Q: The target is signal peptidase I from Enterobacterales, with this sequence: MNGCLPADFYMIDHSDKTIKTGELIAFNMPKSVRFIPENERVIKIVAGVGGDKLKVTMDGVYNGDKFFEANARRISKKYSIPSILIEKELIIPEGEVFLIGQTDHSWDSRFWGTVKLNSVIGKTYAIF

The starting design is a 63-residue minibinder: MERRLELVAPGLVKQKDGSWYYSEDGRSLYVYYDPKNDEYVVDVRTKKGRYLFRVPAEIFTIR

The two are predicted to dock like this:
Amino acid sequence: MNGCLPADFYMIDHSDKTIKTGELIAFNMPKSVRFIPENERVIKIVAGVGGDKLKVTMDGVYNGDKFFEANARRISKKYSIPSILIEKELIIPEGEVFLIGQTDHSWDSRFWGTVKLNSVIGKTYAIF
Amino acid sequence: MERRLELVAPGLVKQKDGSWYYSEDGRSLYVYYDPKNDEYVVDVRTKKGRYLFRVPAEIFTIR
Repeated sequence: MNGCLPADFYMIDHSDKTIKTGELIAFNMPKSVRFIPENERVIKIVAGVGGDKLKVTMDGVYNGDKFFEANARRISKKYSIPSILIEKELIIPEGEVFLIGQTDHSWDSRFWGTVKLNSVIGKTYAIF
Repeated sequence: MERRLELVAPGLVKQKDGSWYYSEDGRSLYVYYDPKNDEYVVDVRTKKGRYLFRVPAEIFTIR
């Protein structure tokens, strides 16, 4: 993705369940969370895979030398989520992925955690 | 291995000739069947350029 994403139109490859940091995937929400019901199709960027050590900050997520810019302050203020509940270091469990969006209103793994690989529909490509 | 490619394009409108079309804000998506090759062609036009994707009909779906 070249930073214009997420798009409105996507191509989902149901036969490609490989997961790589920096790529876009489609998945079914495995459990309801605030604002997202169970089984809703969601498309996000992979910020980390099992075994990766992440540093989650209010400005984004570090995965080694990679930085996924994502400002958490708008959501933190709007929903009264204190930074102590957002900012953390974690090692992603094997068989799970950490997902992030690129907008300041993205509701993602920074707030509701990782998802298991069996929730992945497939590798996804933005069209526009 | 079962190949399956799904186009997710909620504004795409099926035409009488069996093609699909979307146009808004300087962007367009035109999808048609090429019987010579048994493929769907996905013709994407944006302000930055044009892309064509050719996908075998047996593995392609439109949503």

What does the site look like?

A: It centres on a target strand running from F9 to D13, flanked by loop residues P6 to D8 and H14 to S15, with the target's R41, I127 and F128 nearby. The binder's first strand pairs with that strand backbone to backbone, while other binder strands lie against target F9, M11, I127 and F128. All structures and binding effects here are computed rather than measured, and may be mistaken.

Q: Binder L29, in the fourth strand, rests against target F9 and F128. Is the L29V design predicted to be a stronger or weaker binder than the start?

A: Weaker, so the start remains the running best. No reliable bound arrangement emerges, but the shorter valine probably cannot fill the space beside the two rings.

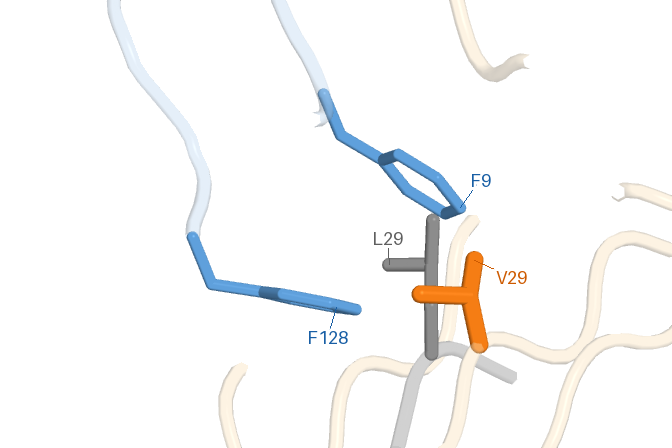
L29V beside target F9 and F128, with the old side chain gray, the new one orange and target residues blue. The close-ups each come from a single predicted structure, whose polar contacts are dashed; the text counts only contacts that most of the models share.

Q: The binder's last residue, R63, lies close to the similarly charged target R41. Is the R63S design expected to bind more tightly than the running best?

A: Yes, more tightly, and R63S is carried forward. Serine only grazes R41, and the salt bridge from binder R3 to target D13 disappears. Relief of repulsion between two positive charges likely outweighs that loss.

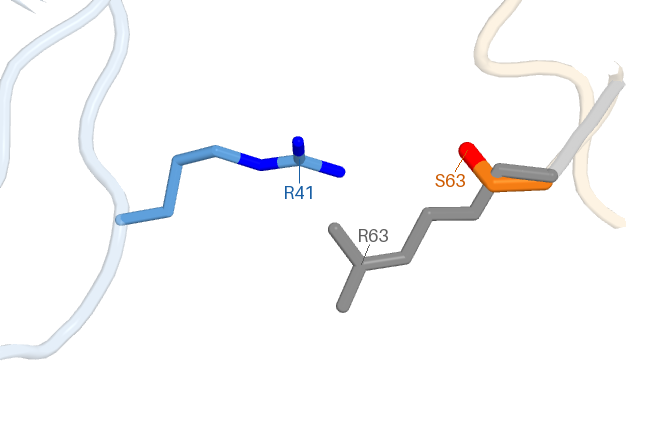
R63S shown with target R41.

Q: In the first strand, binder E6 pairs with the backbone of target I12, hydrogen-bonds to H14 and forms a salt bridge with R41. Suppose E6I were present. Would the predicted binding be poorer?

A: Yes, far poorer. The design has no dependable placement on the target. Isoleucine can supply neither the charge nor the side-chain hydrogen bond, which plausibly explains the drop.

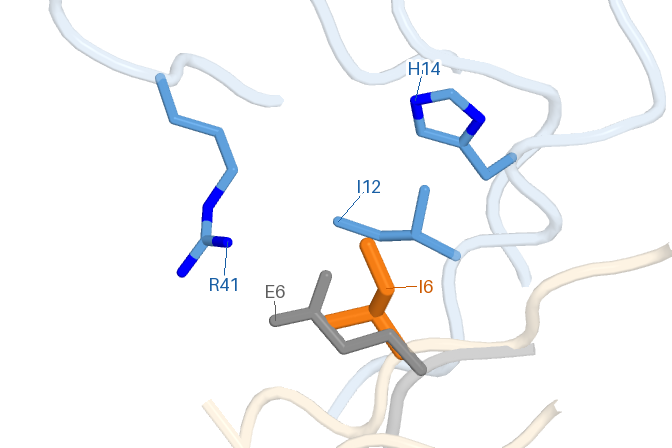
E6I shown with target I12, H14 and R41.

Q: Binder loop residue E2 just brushes target S15, and F53, in the sixth strand, has no consistent partner on the target. Is predicted binding gained or reduced with E2K/F53I?

A: Gained, and both join the running best. K2 makes a backbone hydrogen bond to target S15, and I53 lightly touches target M11. Binder R4 also gains a backbone hydrogen bond to S15, binder R3 recovers its bridge to target D13, and binder Y51 hydrogen-bonds to the backbone of target I127. These polar links may account for the gain, but neither substitution can be credited separately.

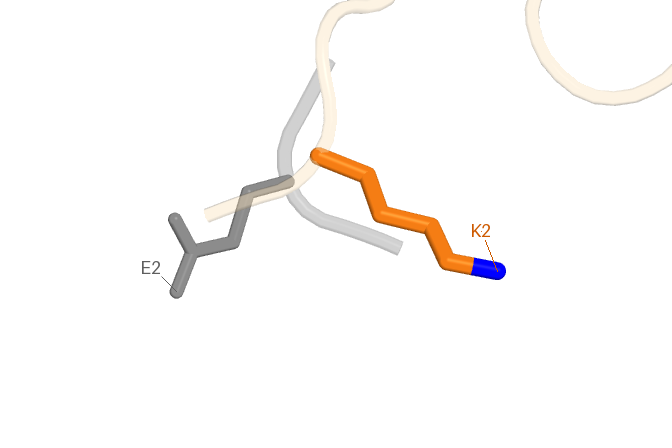
E2K, with no target residue near enough to be drawn.

Q: Binder P10 sits in a loop against target F9, and V44, in the fifth strand, meets target I127 and F128. Does P10L/V44I tend to improve or spoil modelled binding?

A: It tends to spoil it. I44 keeps both partners, but L10 makes no lasting contact. Binder L12 now meets F9, and binder Y51 loses its hydrogen bond. Either a looser loop without proline or crowding by isoleucine could be responsible.

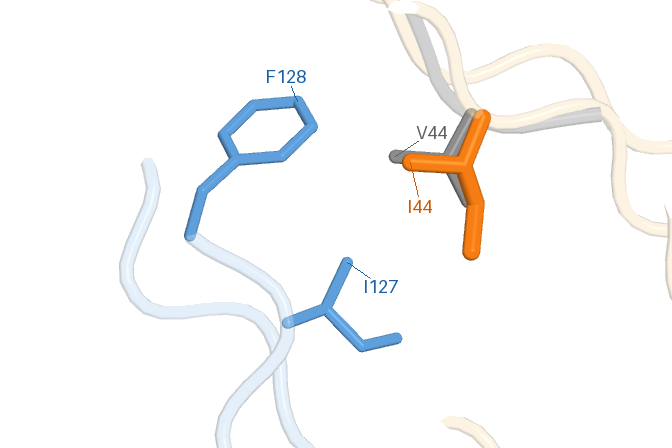
V44I shown with target I127 and F128.

Q: E6D shortens the binder glutamate that engages target I12, H14 and R41. What is the predicted net effect on the running best?

A: A net loss in binding. Aspartate keeps all three interactions and leans on H14, yet binder K2 and R4 lose their backbone hydrogen bonds to target S15. Reaching the same partners with a shorter side chain may displace the neighbouring loop. Together with E6I, this suggests that both charge and length matter.

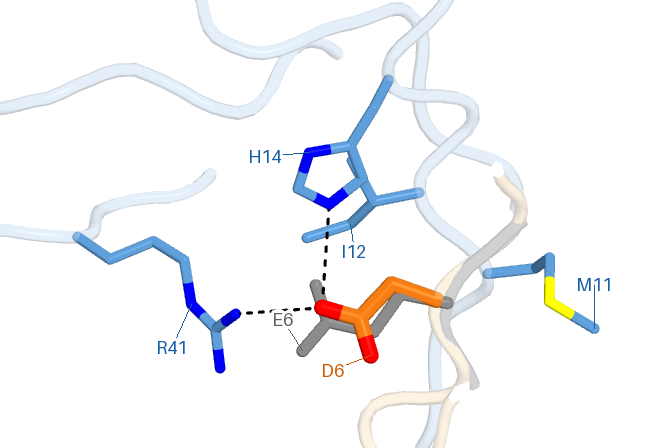
E6D shown with target M11, I12, H14 and R41.

Q: Binder L5, in the first strand, lies against target M11 and D13. Is the L5Y design predicted to be stronger or weaker than the running best?

A: Weaker. Tyrosine keeps those neighbours and binder M1 settles against target S15, but binder K2 and R4 lose their bonds to S15, and binder R3 its bridge to D13. The ring may fit less well than leucine and shift the preceding loop.

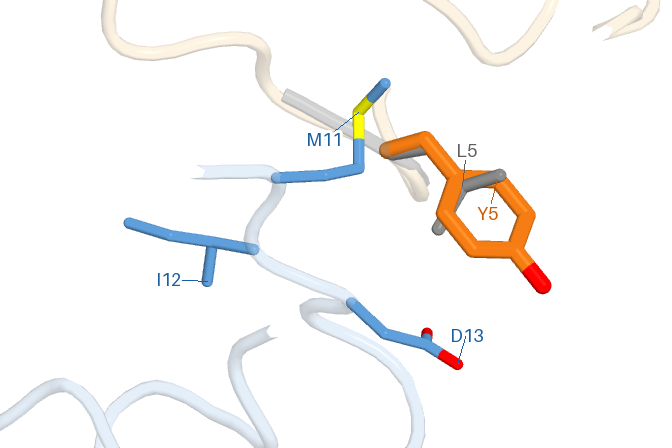
L5Y shown with target M11, I12 and D13.

Q: Binder L7, also in the first strand, contacts target M11, while S28, in the fourth, skims target F128. Is the L7F/S28G design expected to bind more tightly?

A: No, much less tightly. F7 reaches target F9, M11 and I127, and G28 still skims F128, so the contacts do not explain the loss. The ring might crowd the interface, or glycine might destabilize its strand.

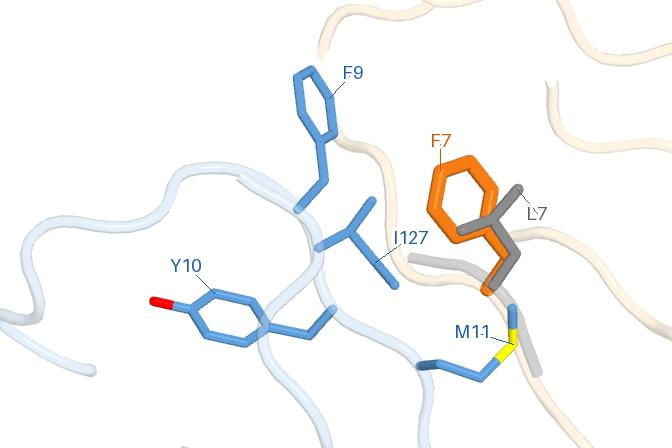
L7F shown with target F9, Y10, M11 and I127.

Q: Binder V42, in the fifth strand, makes no regular contact with the target. Suppose V42L were present. Would the design be a poorer binder in the predictions?

A: No, a better one, and V42L is kept. Leucine just reaches target M11, while binder L7 eases away from that methionine. So small a change in contacts hardly explains the gain, though leucine may fill space at the edge of the interface better.

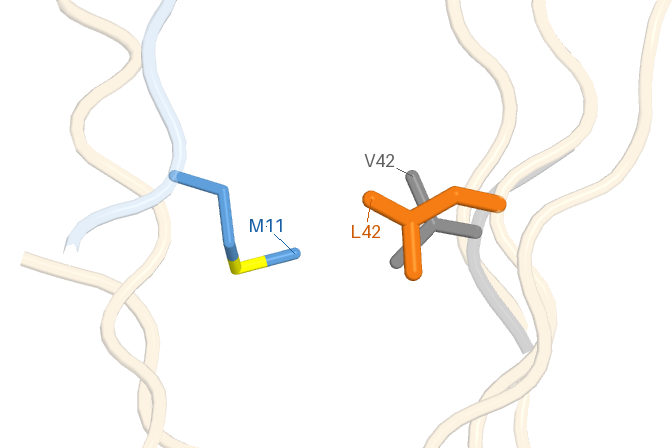
V42L shown with target M11.

Q: Binder R27, in the fourth strand, lies along target F128. Is computed binding gained or reduced with R27W?

A: Greatly reduced. Tryptophan touches target P6, A7, F9 and F128, but binder Y22 loses contact with F128, and binder V44 and Y51 lose theirs with target I127. The bulky ring seems to win its contacts by disturbing those of its neighbours.

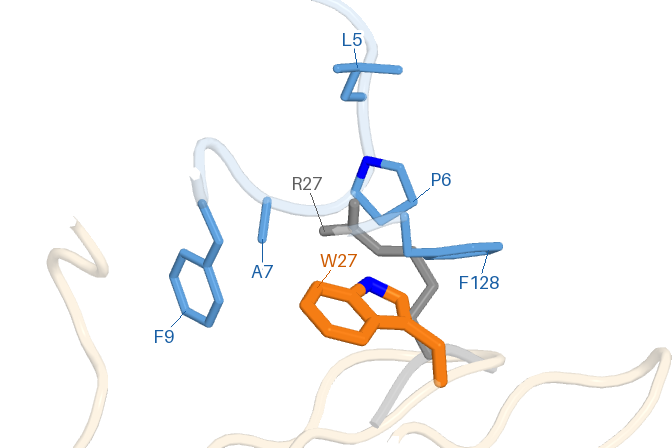
R27W shown with target L5, P6, A7, F9 and F128.

Q: Binder loop residue A9 sits against target F9, and binder R27 against target F128. Does A9T/R27N tend to improve or spoil predicted binding?

A: It tends to spoil it badly. N27 still meets F128, but T9 hardly reaches F9, and binder P10 comes off that ring too. The branched threonine may unsettle the loop, although its effect cannot be separated from the asparagine's.

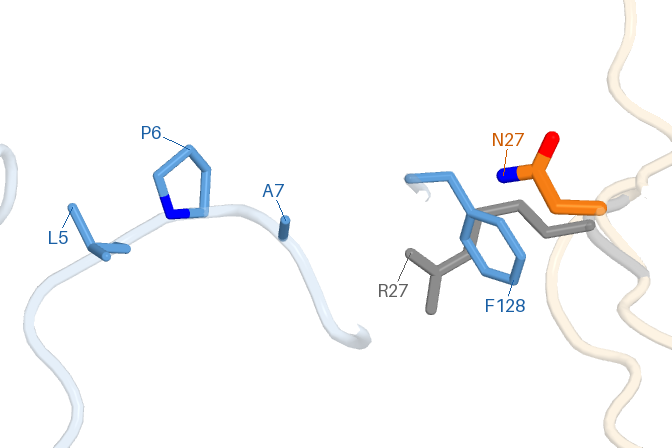
R27N shown with target L5, P6, A7 and F128.

Q: Binder L7 now only brushes target Y10, M11 and I127, and E24, in the third strand, has no stable target contact. What is the modelled net effect of L7V/E24I?

A: A large net loss in binding. V7 rests on I127, and I24 grazes target D8 and F128. Meanwhile binder Y22 leaves F128 and binder F60 leaves M11. Losing those aromatic contacts may be the cost, and either substitution could cause it.

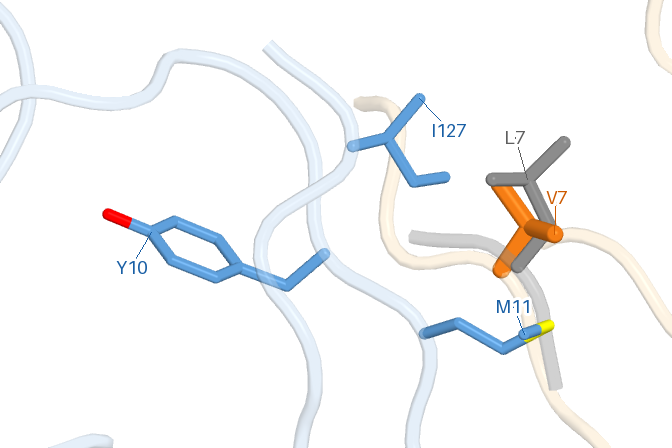
L7V shown with target Y10, M11 and I127.

Q: Binder R4, in the opening loop, shares a backbone hydrogen bond with target H14. Is the R4K design predicted to be stronger or weaker than the running best?

A: Neither, about on par with it, so R4 stays. Lysine keeps the bond and also lies against H14. A link made through the backbone presumably tolerates exchanging one long, positive side chain for another.

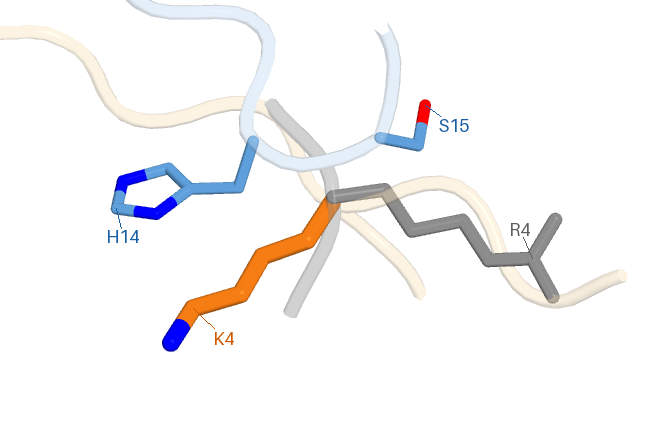
R4K shown with target H14 and S15.

Q: E24Y puts a ring where the binder's glutamate has no persistent target partner. Is that design expected to bind more tightly?

A: No, about as tightly, and E24 stays. Tyrosine reaches target P6, but this peripheral contact apparently adds little.

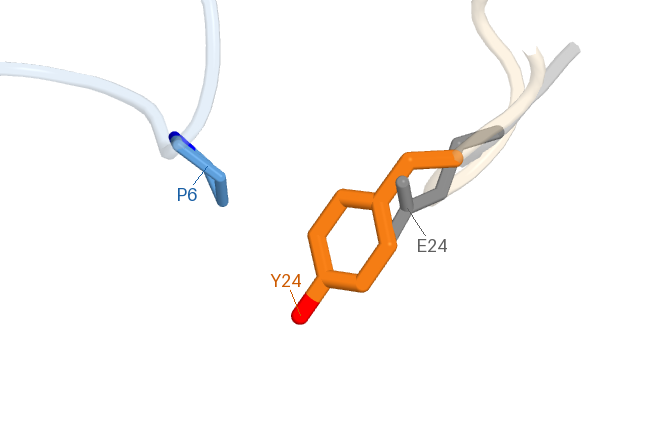
E24Y shown with target P6.

Q: Suppose L5V were present, shrinking the binder leucine that meets target M11 and D13. Would predicted binding be poorer?

A: Yes, poorer. Valine touches the same two residues and binder L7 regains M11, so the contacts offer no clear cause. With tyrosine also falling short, leucine's particular size and shape may suit this spot.

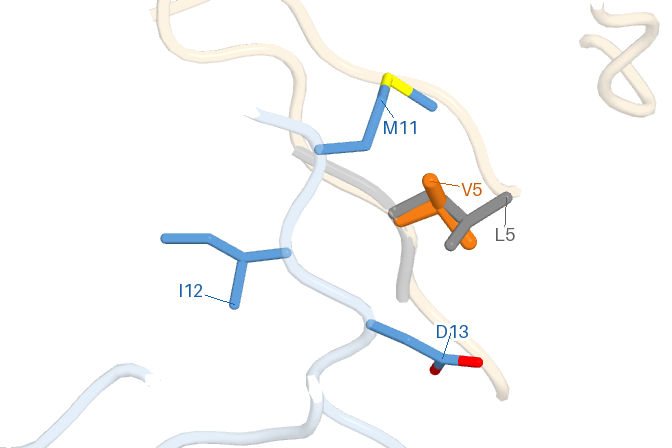
L5V shown with target M11, I12 and D13.

Q: R27I places a branched hydrophobic side chain where the binder's arginine meets target F128. Is modelled binding gained or reduced?

A: Reduced. Isoleucine preserves the F128 contact, which leaves the loss unexplained by packing. Arginine's flexibility or charge may matter, since tryptophan and asparagine also appear in weaker designs. R27 bridges to target D8 in the starting design, though that bridge is not a steady feature of the running best.

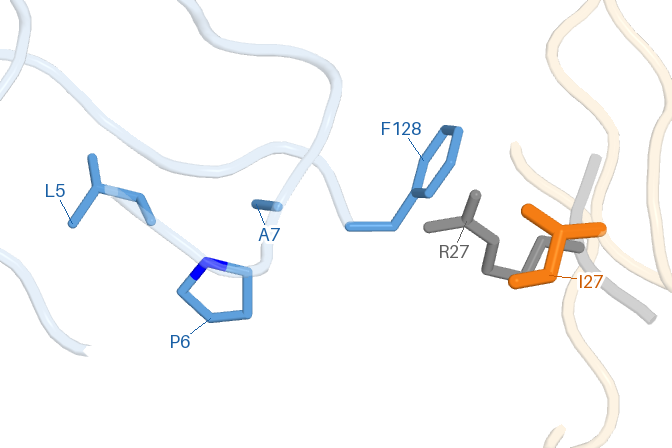
R27I shown with target L5, P6, A7 and F128.

Q: A9L enlarges the binder loop alanine next to target F9. Does it tend to improve or spoil computed binding?

A: It tends to spoil it severely. Leucine still contacts F9, so no missing contact accounts for this. Taken with the design containing A9T, it suggests the loop has room for only a small side chain here.

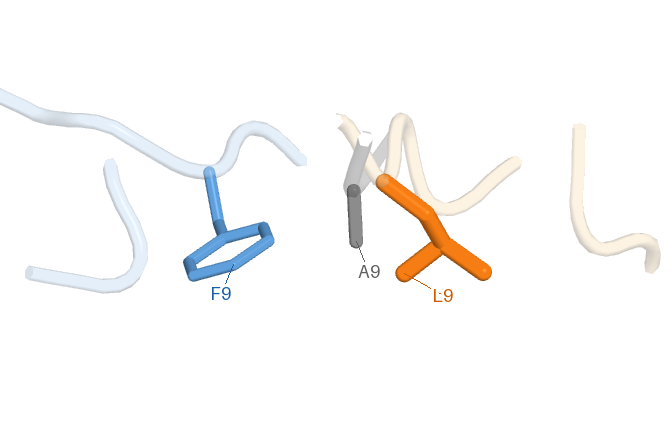
A9L shown with target F9.

Q: Binder Y22, in the third strand, and L29, in the fourth, both press against target F9 and F128. What is the predicted net effect of Y22F/L29N?

A: A large net loss in binding. No trustworthy complex emerges, so the new contacts are unknown. A polar asparagine probably suits the two rings poorly, in keeping with the sensitivity seen for L29V, but removing the tyrosine hydroxyl may contribute.

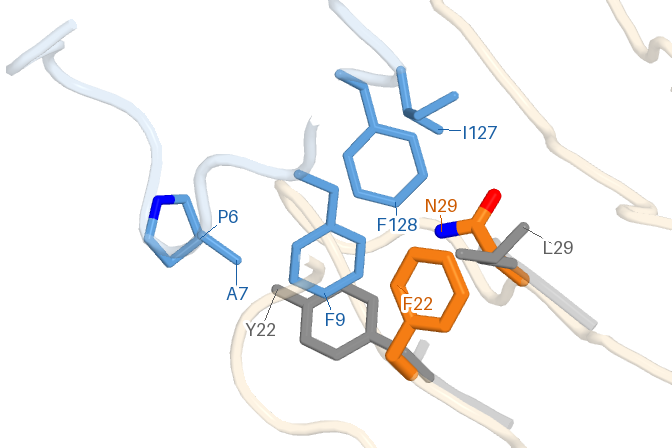
Y22F/L29N laid onto the earlier design's pose, with target P6, A7, F9, I127 and F128.

Q: Which design ranks best overall?

A: The one carrying E2K/V42L/F53I/R63S. It is predicted to bind far better than the start, and its interface is modelled with confidence.

Its sequence is: MKRRLELVAPGLVKQKDGSWYYSEDGRSLYVYYDPKNDEYVLDVRTKKGRYLIRVPAEIFTIS

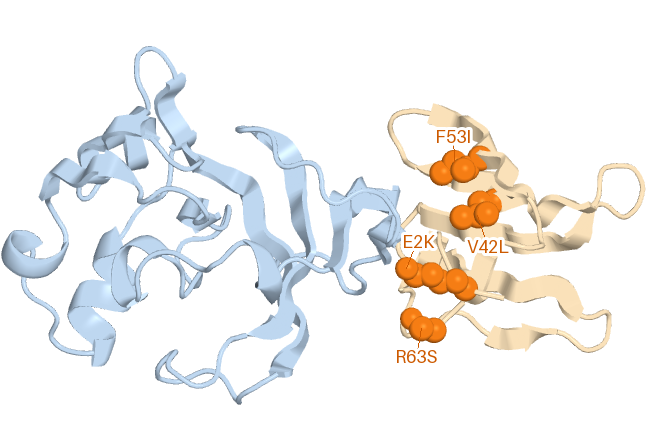
The whole final complex, with the target pale blue, the binder pale orange and the side chains that differ from the start as orange spheres.

Q: What does this target want from a binder?

A: The predictions favor backbone pairing of binder positions 4, 6 and 8 with target H14, I12 and Y10. Position 4 accepts arginine or lysine. Among the residues compared, position 5 does best with leucine against target M11 and D13, and position 6 with glutamate, which reaches target H14 and R41.

They also favor a close fit around target F9, I127 and F128. On the binder, that means small A9 and rigid P10 at the loop, aromatic Y22, long R27, and L29, V44 and T46, with Y51 hydrogen-bonding to the I127 backbone. Binder F60 covers target M11, with leucine preferred to valine nearby at 42. Binder K2 and I53 are supported only as a pair.

The predictions argue against a positive charge near target R41, a shorter or uncharged residue at binder position 6, extra bulk at 9 or 27, and a smaller or polar residue at 29. Added contacts alone do not ensure better predicted binding, especially when they displace existing ones around target I127 and F128.